# Designing a Minibinder for an Acidic, Greasy Surface, One Edit at a Time

The target is a DUF4259 domain-containing protein from Oxalobacteraceae, and the binder is a 93-residue minibinder.

Target sequence: MRKPIILLALLFFSKLTWAGAWGANAFENDDALDWLSVCTKVQGSDAVSDALNAVLKSEFVEVDVGAAGIAAAEIVAAKRGQPSSELPEDARTCIARLHKVESLAARARTVVQKVMNPKTSELAAEWANNGSKAWQASLADLAKRLAR

Starting binder sequence: SEVERLVLQLARLAGNNTIEAAGEQKRIVVALGRIYEGQNKKIDRLTREVKKLFDKVLQYRSEGKPERVKRAIASIQNRAAQFVAAIAAFEAQ

Predicted complex (target, then binder):
Amino acid sequence: MRKPIILLALLFFSKLTWAGAWGANAFENDDALDWLSVCTKVQGSDAVSDALNAVLKSEFVEVDVGAAGIAAAEIVAAKRGQPSSELPEDARTCIARLHKVESLAARARTVVQKVMNPKTSELAAEWANNGSKAWQASLADLAKRLAR
Amino acid sequence: SEVERLVLQLARLAGNNTIEAAGEQKRIVVALGRIYEGQNKKIDRLTREVKKLFDKVLQYRSEGKPERVKRAIASIQNRAAQFVAAIAAFEAQ
Repeated sequence: MRKPIILLALLFFSKLTWAGAWGANAFENDDALDWLSVCTKVQGSDAVSDALNAVLKSEFVEVDVGAAGIAAAEIVAAKRGQPSSELPEDARTCIARLHKVESLAARARTVVQKVMNPKTSELAAEWANNGSKAWQASLADLAKRLAR
Repeated sequence: SEVERLVLQLARLAGNNTIEAAGEQKRIVVALGRIYEGQNKKIDRLTREVKKLFDKVLQYRSEGKPERVKRAIASIQNRAAQFVAAIAAFEAQ
């Protein structure tokens, strides 16, 4: 039996929009831009591999980890000649420094699938609550580009 | 009860977009998170997320990035709403 005051308290929470992002594309959120800043300043291969591995190690992918993983996957796709049209200028530095891209492409595809799944990703669960069509289309496109 | 008191305090902060309110929301989420620690994975995850988001509020403020501060505060409020809902669902079991 639910406690009455907990149920009453939910009435004070108006429906809140998801924040931290201003669009559905991989770099249109603060977590991805924070990660990109790290990638730009350190050896790019390590930052990309680290972001992908952080997703793969997660039992349930938290929003910041998922956003960084998708950003890293976009860098991999771009290095393979399949860039998003929405890449920020700073991404070019990360792309130029990236090595061993073949070993990362399969890993990046697995990361995208894990982040897209609301059973394994908080980011997917958040987008499902707030209208996910553009976001799902963006990730499906990324997955296709990673498979080419 | 202590849970009911803390939940009501958290709900009263909804819509207050100041850094001070975000800090109070984080403190309340942490306190409730300790009460439920290890009892529900979603409550534990949301506790961690709110803690990280408040660290981002402070980071973005120190970097002079007010739009990112605003977005991080809004994210804390969204997570706080989900956190109360998760407690309600757990208590209904």

All structures and binding outcomes described here come from computational prediction; nothing has been measured in a laboratory.

## 1. R45M

The first mutant changes R45, on the binder's helix 3, to methionine. The predicted effect is neutral, so the starting design remains the best design so far. R45 lies against the target's F60 and forms a salt bridge with its E122. M45 instead rests against E62 and E122, giving up the charge pairing. Elsewhere, the binder's I87 gains contact with the target's I6, which may help offset the loss.

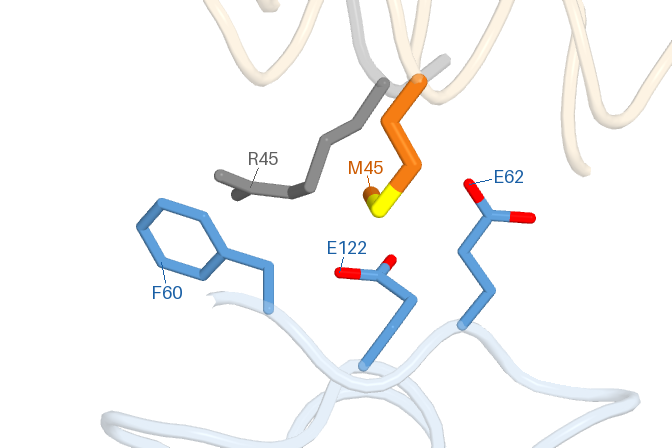
Close-up of R45M, with the old side chain in gray, the new one in orange, and target residues F60, E62 and E122 in blue. Throughout, dashed lines are the polar contacts of just the one model drawn; only those that persist from model to model count as bonds in the text.

## 2. K41E + K56F

Two lysines on helix 3 change together: K41 to glutamate and K56 to phenylalanine. The predicted effect is strongly negative, and the best design so far is unchanged. Before the edits, K41 pairs with the target's E59 and K56 with its D34. Afterwards the model finds no reliable pose, so there are no new contacts to interpret. Losing two positive charges opposite acids, one of them reversed, is a likely reason, but the pair cannot be separated.

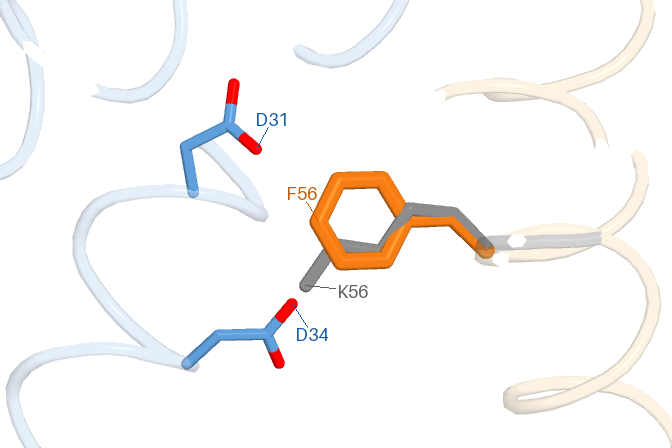
Close-up of K56F, laid onto the earlier design's pose, near target residues D31 and D34.

## 3. R68K

On helix 4, R68 becomes lysine. Predicted affinity is about the same, and the edit is not carried forward. R68 touches the target's D30 and L33 and forms salt bridges with D30 and D34. K68 still touches D30 and pairs with D34, but loses L33 and the second salt bridge. Keeping the positive charge probably explains why the swap is tolerated. The binder's S75 also gains an H-bond to the backbone of the target's G20.

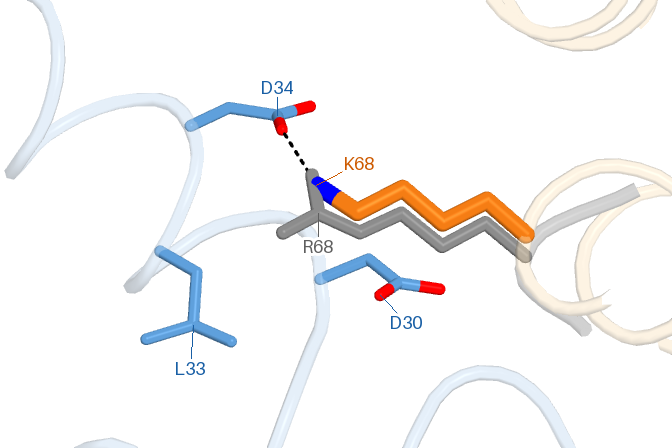
Close-up of R68K, with target residues D30, L33 and D34.

## 4. Q82F + A88R

This mutant changes two helix 4 positions, Q82 to phenylalanine and A88 to arginine. Its predicted effect is close to zero, leaving the best design so far in place. Q82 has an H-bond to the target's E126; F82 lies against E126 and N129 instead. A88 sits at the edge of the target's I6, while R88 finds no lasting partner. The whole pose shifts, and the binder's E4 and A11 lose contacts with the target's K3, I5 and A9. The contacts do not show why these changes balance out.

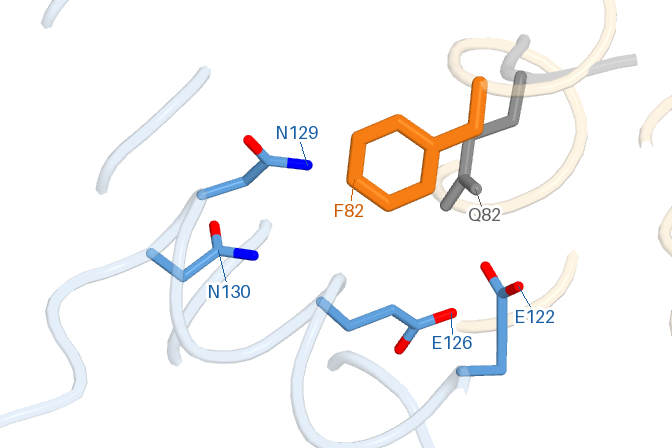
Close-up of Q82F, with target residues E122, E126, N129 and N130.

## 5. A11G + L46N

Here A11 on helix 1 becomes glycine and L46 on helix 3 becomes asparagine. The modelled interface improves, and this mutant becomes the best design so far. The contacts don't readily explain it: A11 lies against the target's A9, F12 and F13, and G11 only grazes them. Neither L46 nor N46 has a steady target contact. The binder's A14 does gain contact with F12, while R79 trades its salt bridge with E126 for one with E122. Which edit matters more remains open.

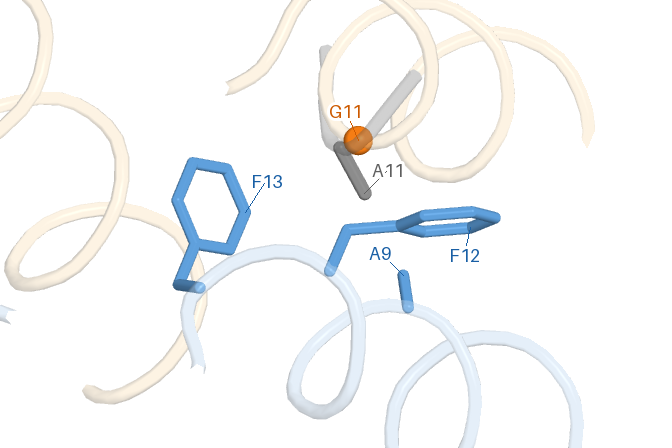
Close-up of A11G, with target residues A9, F12 and F13.

## 6. G11A + A74G

Position 11 returns to alanine, and A74 on helix 4 becomes glycine. Predicted affinity barely moves, so G11 and A74 both stay. A11 recovers its contacts with the target's A9, F12 and F13, but the binder's A14 loses F12. A74 only brushes the target's A19, and G74 has no steady contact. The extra methyl group at position 11 thus brings more contact without a visible gain, although the A74G edit could be masking one.

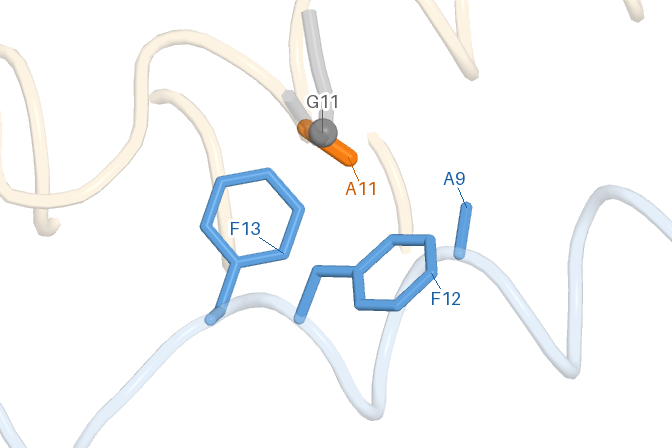
Close-up of G11A, with target residues A9, F12 and F13.

## 7. R68M + S75A

Two polar residues on helix 4 become nonpolar: R68 changes to methionine and S75 to alanine. Predicted affinity is far lower, and the edits are dropped. R68 touches the target's D30 and forms salt bridges with D30 and D34; S75 has an H-bond to the backbone of A19. The mutant yields no dependable pose, so its own contacts are unknown. Methionine cannot pair with the two aspartates, which is a plausible cause, but S75A may contribute.

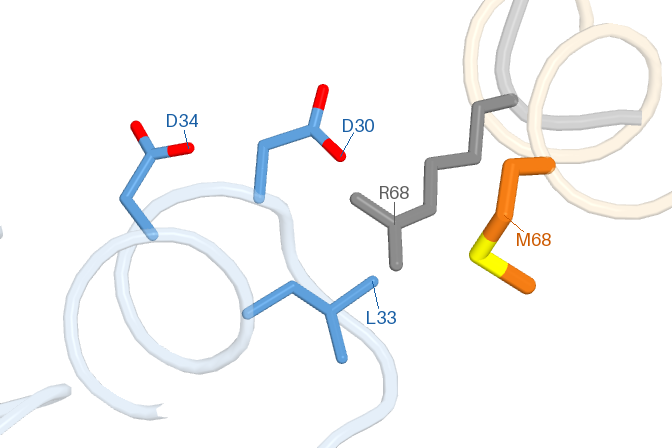
Close-up of R68M, with target residues D30, L33 and D34.

## 8. E4F + E91D

Near the ends of the binder, E4 on helix 1 becomes phenylalanine and E91 on helix 4 becomes aspartate. The predicted effect is negligible, and the best design so far stands. E4 touches the target's I5, whereas F4 moves to its P4 and L8, a nonpolar side chain meeting nonpolar neighbors. E91 grazes K3 and I6; D91 instead touches the target's R2 and forms an H-bond to it through the binder's backbone. One set of contacts seems to replace another.

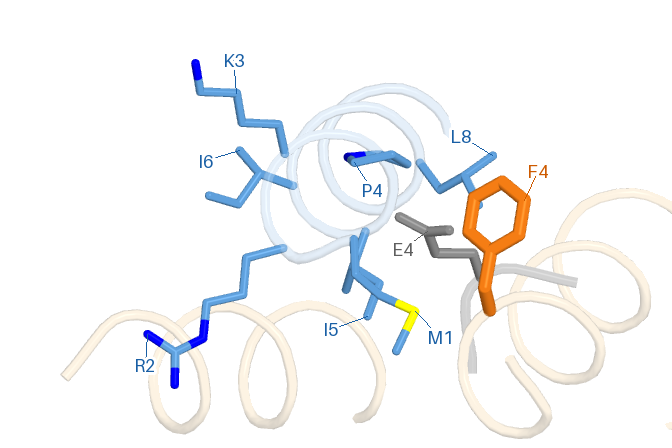
Close-up of E4F, with target residues M1, R2, K3, P4, I5, I6 and L8.

## 9. G11M + R68N

This mutant places methionine at position 11 on helix 1 and asparagine at position 68 on helix 4. The modelled interface deteriorates severely, and neither edit is kept. G11 lies lightly against the target's A9, F12 and F13, while R68 pairs with D30 and D34. Again, no trustworthy pose emerges. Asparagine is polar but uncharged, so it cannot replace those salt bridges; the much larger side chain at position 11 may also be to blame.

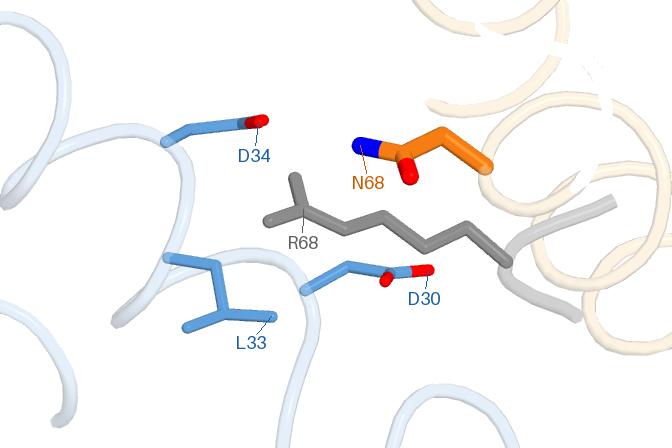
Close-up of R68N, with target residues D30, L33 and D34.

## 10. L8F + R79H

L8 on helix 1 becomes phenylalanine, and R79 on helix 4 becomes histidine. Predicted affinity is lower, so the best design so far does not change. F8 keeps the contact L8 has with the target's I5 and adds F12. R79, however, has a salt bridge with E122, and H79 only skims E122 and E126. Weaker charge pairing by histidine could outweigh the added aromatic contact, though the two edits are not tested apart.

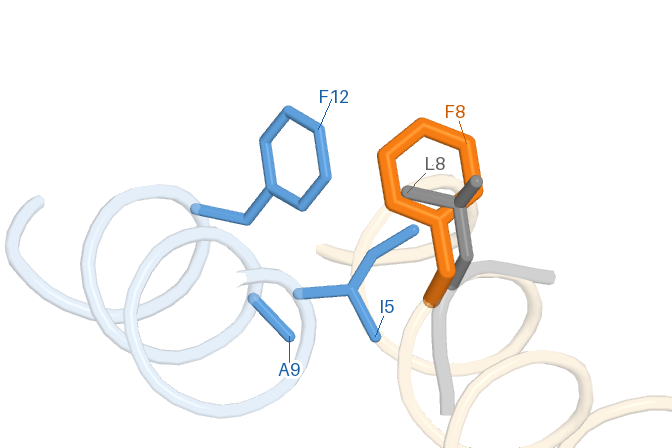
Close-up of L8F, with target residues I5, A9 and F12.

## 11. S75K

A single edit on helix 4 turns S75 into lysine. The predicted effect is positive, and the mutant becomes the best design so far. S75 has an H-bond to the backbone of the target's A19; K75 gives that up and lies along A19 and G20. The binder's R12 also gains F12, and N78 gains W18 and an H-bond to the backbone of T17, while Q82 loses its H-bond to E126. A positive charge near the target's D30 and D31 probably helps, even without a salt bridge in this pose.

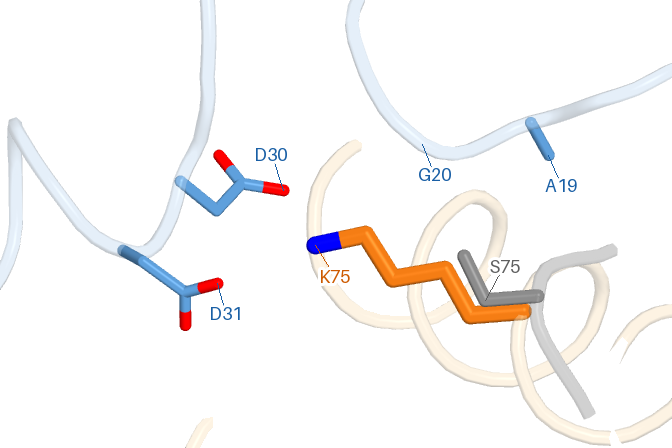
Close-up of S75K, with target residues A19, G20, D30 and D31.

## 12. K56H + Q77I

K56 on helix 3 becomes histidine, and Q77 on helix 4 becomes isoleucine. The modelled interface deteriorates, and the edits are not adopted. K56 has a salt bridge with the target's D34, but H56 only brushes D31 and D34. Position 77 touches L16 both before and after. The weakened charge pairing at position 56 is therefore the likelier cause, though Q77I is not cleared. A new salt bridge between the binder's K75 and D31 does not rescue the result.

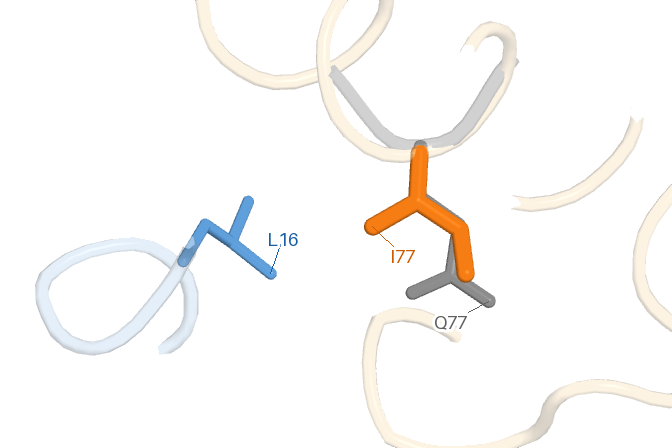
Close-up of Q77I, with target residue L16.

## 13. L10Y + R48M

L10 on helix 1 becomes tyrosine, and R48 on helix 3 becomes methionine. The predicted effect is strongly negative, leaving the best design so far as it was. L10 just reaches the target's F13, and Y10 has no steady contact. R48 has a salt bridge with E62; M48 still touches E62 but cannot pair with its charge. Binder residues E4, V7 and R12 also lose contacts with K3, I6 and F12. Both edits could contribute.

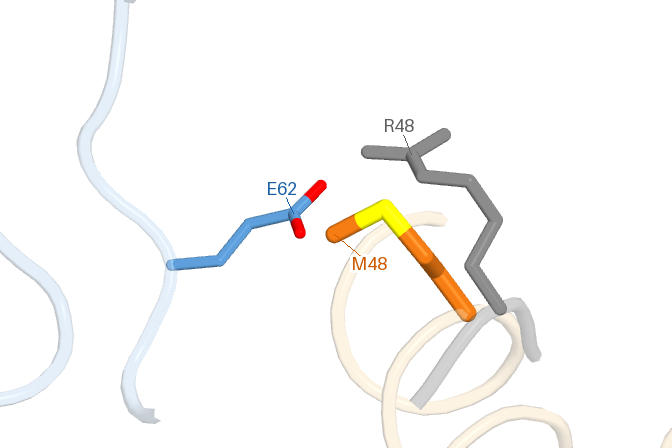
Close-up of R48M, with target residue E62.

## 14. Q39K

In a loop of the binder, Q39 becomes lysine. Predicted affinity is essentially unchanged, and the edit is not carried forward. Neither Q39 nor K39 has a steady contact with the target. The added positive charge is probably too far from the target's acids to matter much.

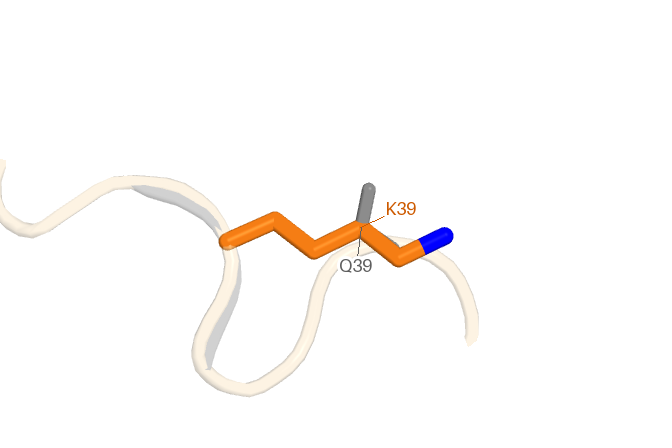
Close-up of Q39K, where no target residue is close enough to be drawn.

## 15. V7I + A85L

Two nonpolar residues grow larger: V7 on helix 1 becomes isoleucine, and A85 on helix 4 becomes leucine. Predicted affinity is lower, and the best design so far is retained. V7 touches the target's I6, while I7 moves to its L8. A85 grazes L10, and L85 grazes A9 and L16. The pose shifts, costing the binder's L8 its contact with I5 and R12 its contact with F12. The added bulk may not fit the existing arrangement.

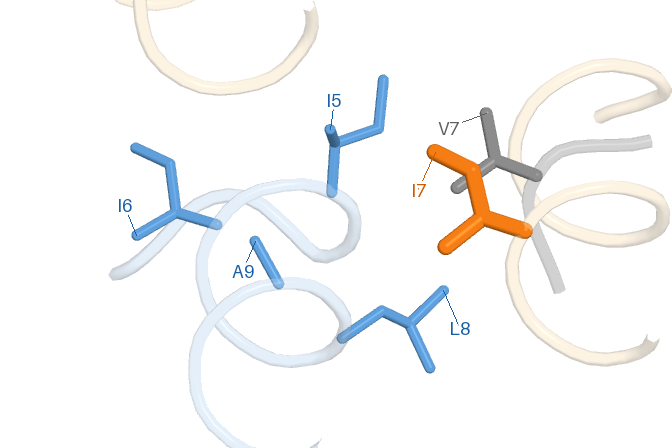
Close-up of V7I, with target residues I5, I6, L8 and A9.

## 16. E49Q + N78Q

E49 on helix 3 and N78 on helix 4 both become glutamine. The modelled interface improves, making this the best design so far. E49 is a negative charge close to the target's E62, D64 and E122; Q49 forms H-bonds to E62 and D64. N78 touches W18 and has H-bonds to the backbone of T17 and A19, of which Q78 keeps only A19. Relief from like-charge repulsion is a plausible reason, but the edits are not isolated. The binder's K41 and R45 also gain salt bridges with E59 and E122.

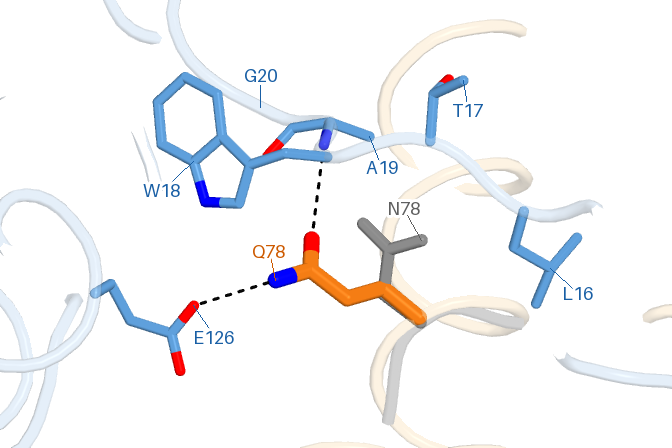
Close-up of N78Q, with target residues L16, T17, W18, A19, G20 and E126.

## 17. E4T

E4, near the start of helix 1, becomes threonine. The predicted effect is neutral, so E4 stays. E4 touches the target's K3 and I5, and T4 keeps only I5. The binder's E91 gains a salt bridge with R2, which may compensate for the lost contact with K3.

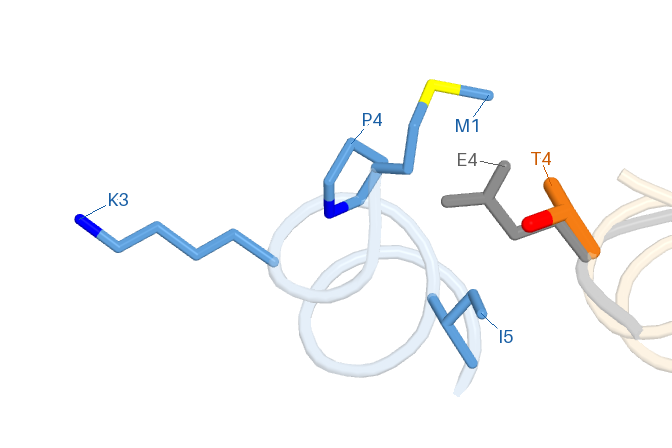
Close-up of E4T, with target residues M1, K3, P4 and I5.

## The final design

The overall best is the mutant from trial 16. It carries A11G, L46N, S75K, E49Q and N78Q, and its predicted affinity is far higher than the starting design's.

Final binder sequence: SEVERLVLQLGRLAGNNTIEAAGEQKRIVVALGRIYEGQNKKIDRNTRQVKKLFDKVLQYRSEGKPERVKRAIAKIQQRAAQFVAAIAAFEAQ

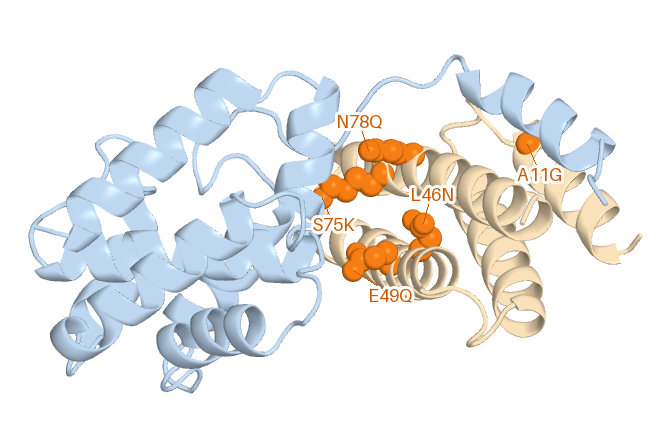
The whole final complex, with the target in pale blue, the binder in pale orange, and the side chains that differ from the start as orange spheres.

## What this target wants from a binder

The predictions favor positive charge opposite the target's acids. In the final model, K41, R45, R48, K52 and K56 on helix 3 pair with E59, E122, E62, D64 and D34, while R68, R71, K75 and R79 on helix 4 pair with D30, D34, D31 and E122. Position 68 tolerates lysine, but both mutants with an uncharged residue there fare far worse, each alongside a second edit. Losses at 41, 48, 56 and 79 point the same way with the same caveat. Position 45 is more forgiving, since methionine is neutral there.

Lysine at 75 is the clearest single gain. At 49, an uncharged polar side chain looks preferable to glutamate among the acids, though N78Q shares the credit.

The nonpolar patch, including the target's I5, I6, L10, F12 and F13, favors modest nonpolar side chains such as V7, L8, A80, A81 and V84. Extra bulk is a risk: the mutants carrying G11M, L8F or V7I all do worse, but never as single edits. Position 11 accepts glycine or alanine, and position 4 tolerates varied side chains.

Above all, the predictions advise against removing positive charges that face acids, placing negative charges beside them, or enlarging side chains that already fit.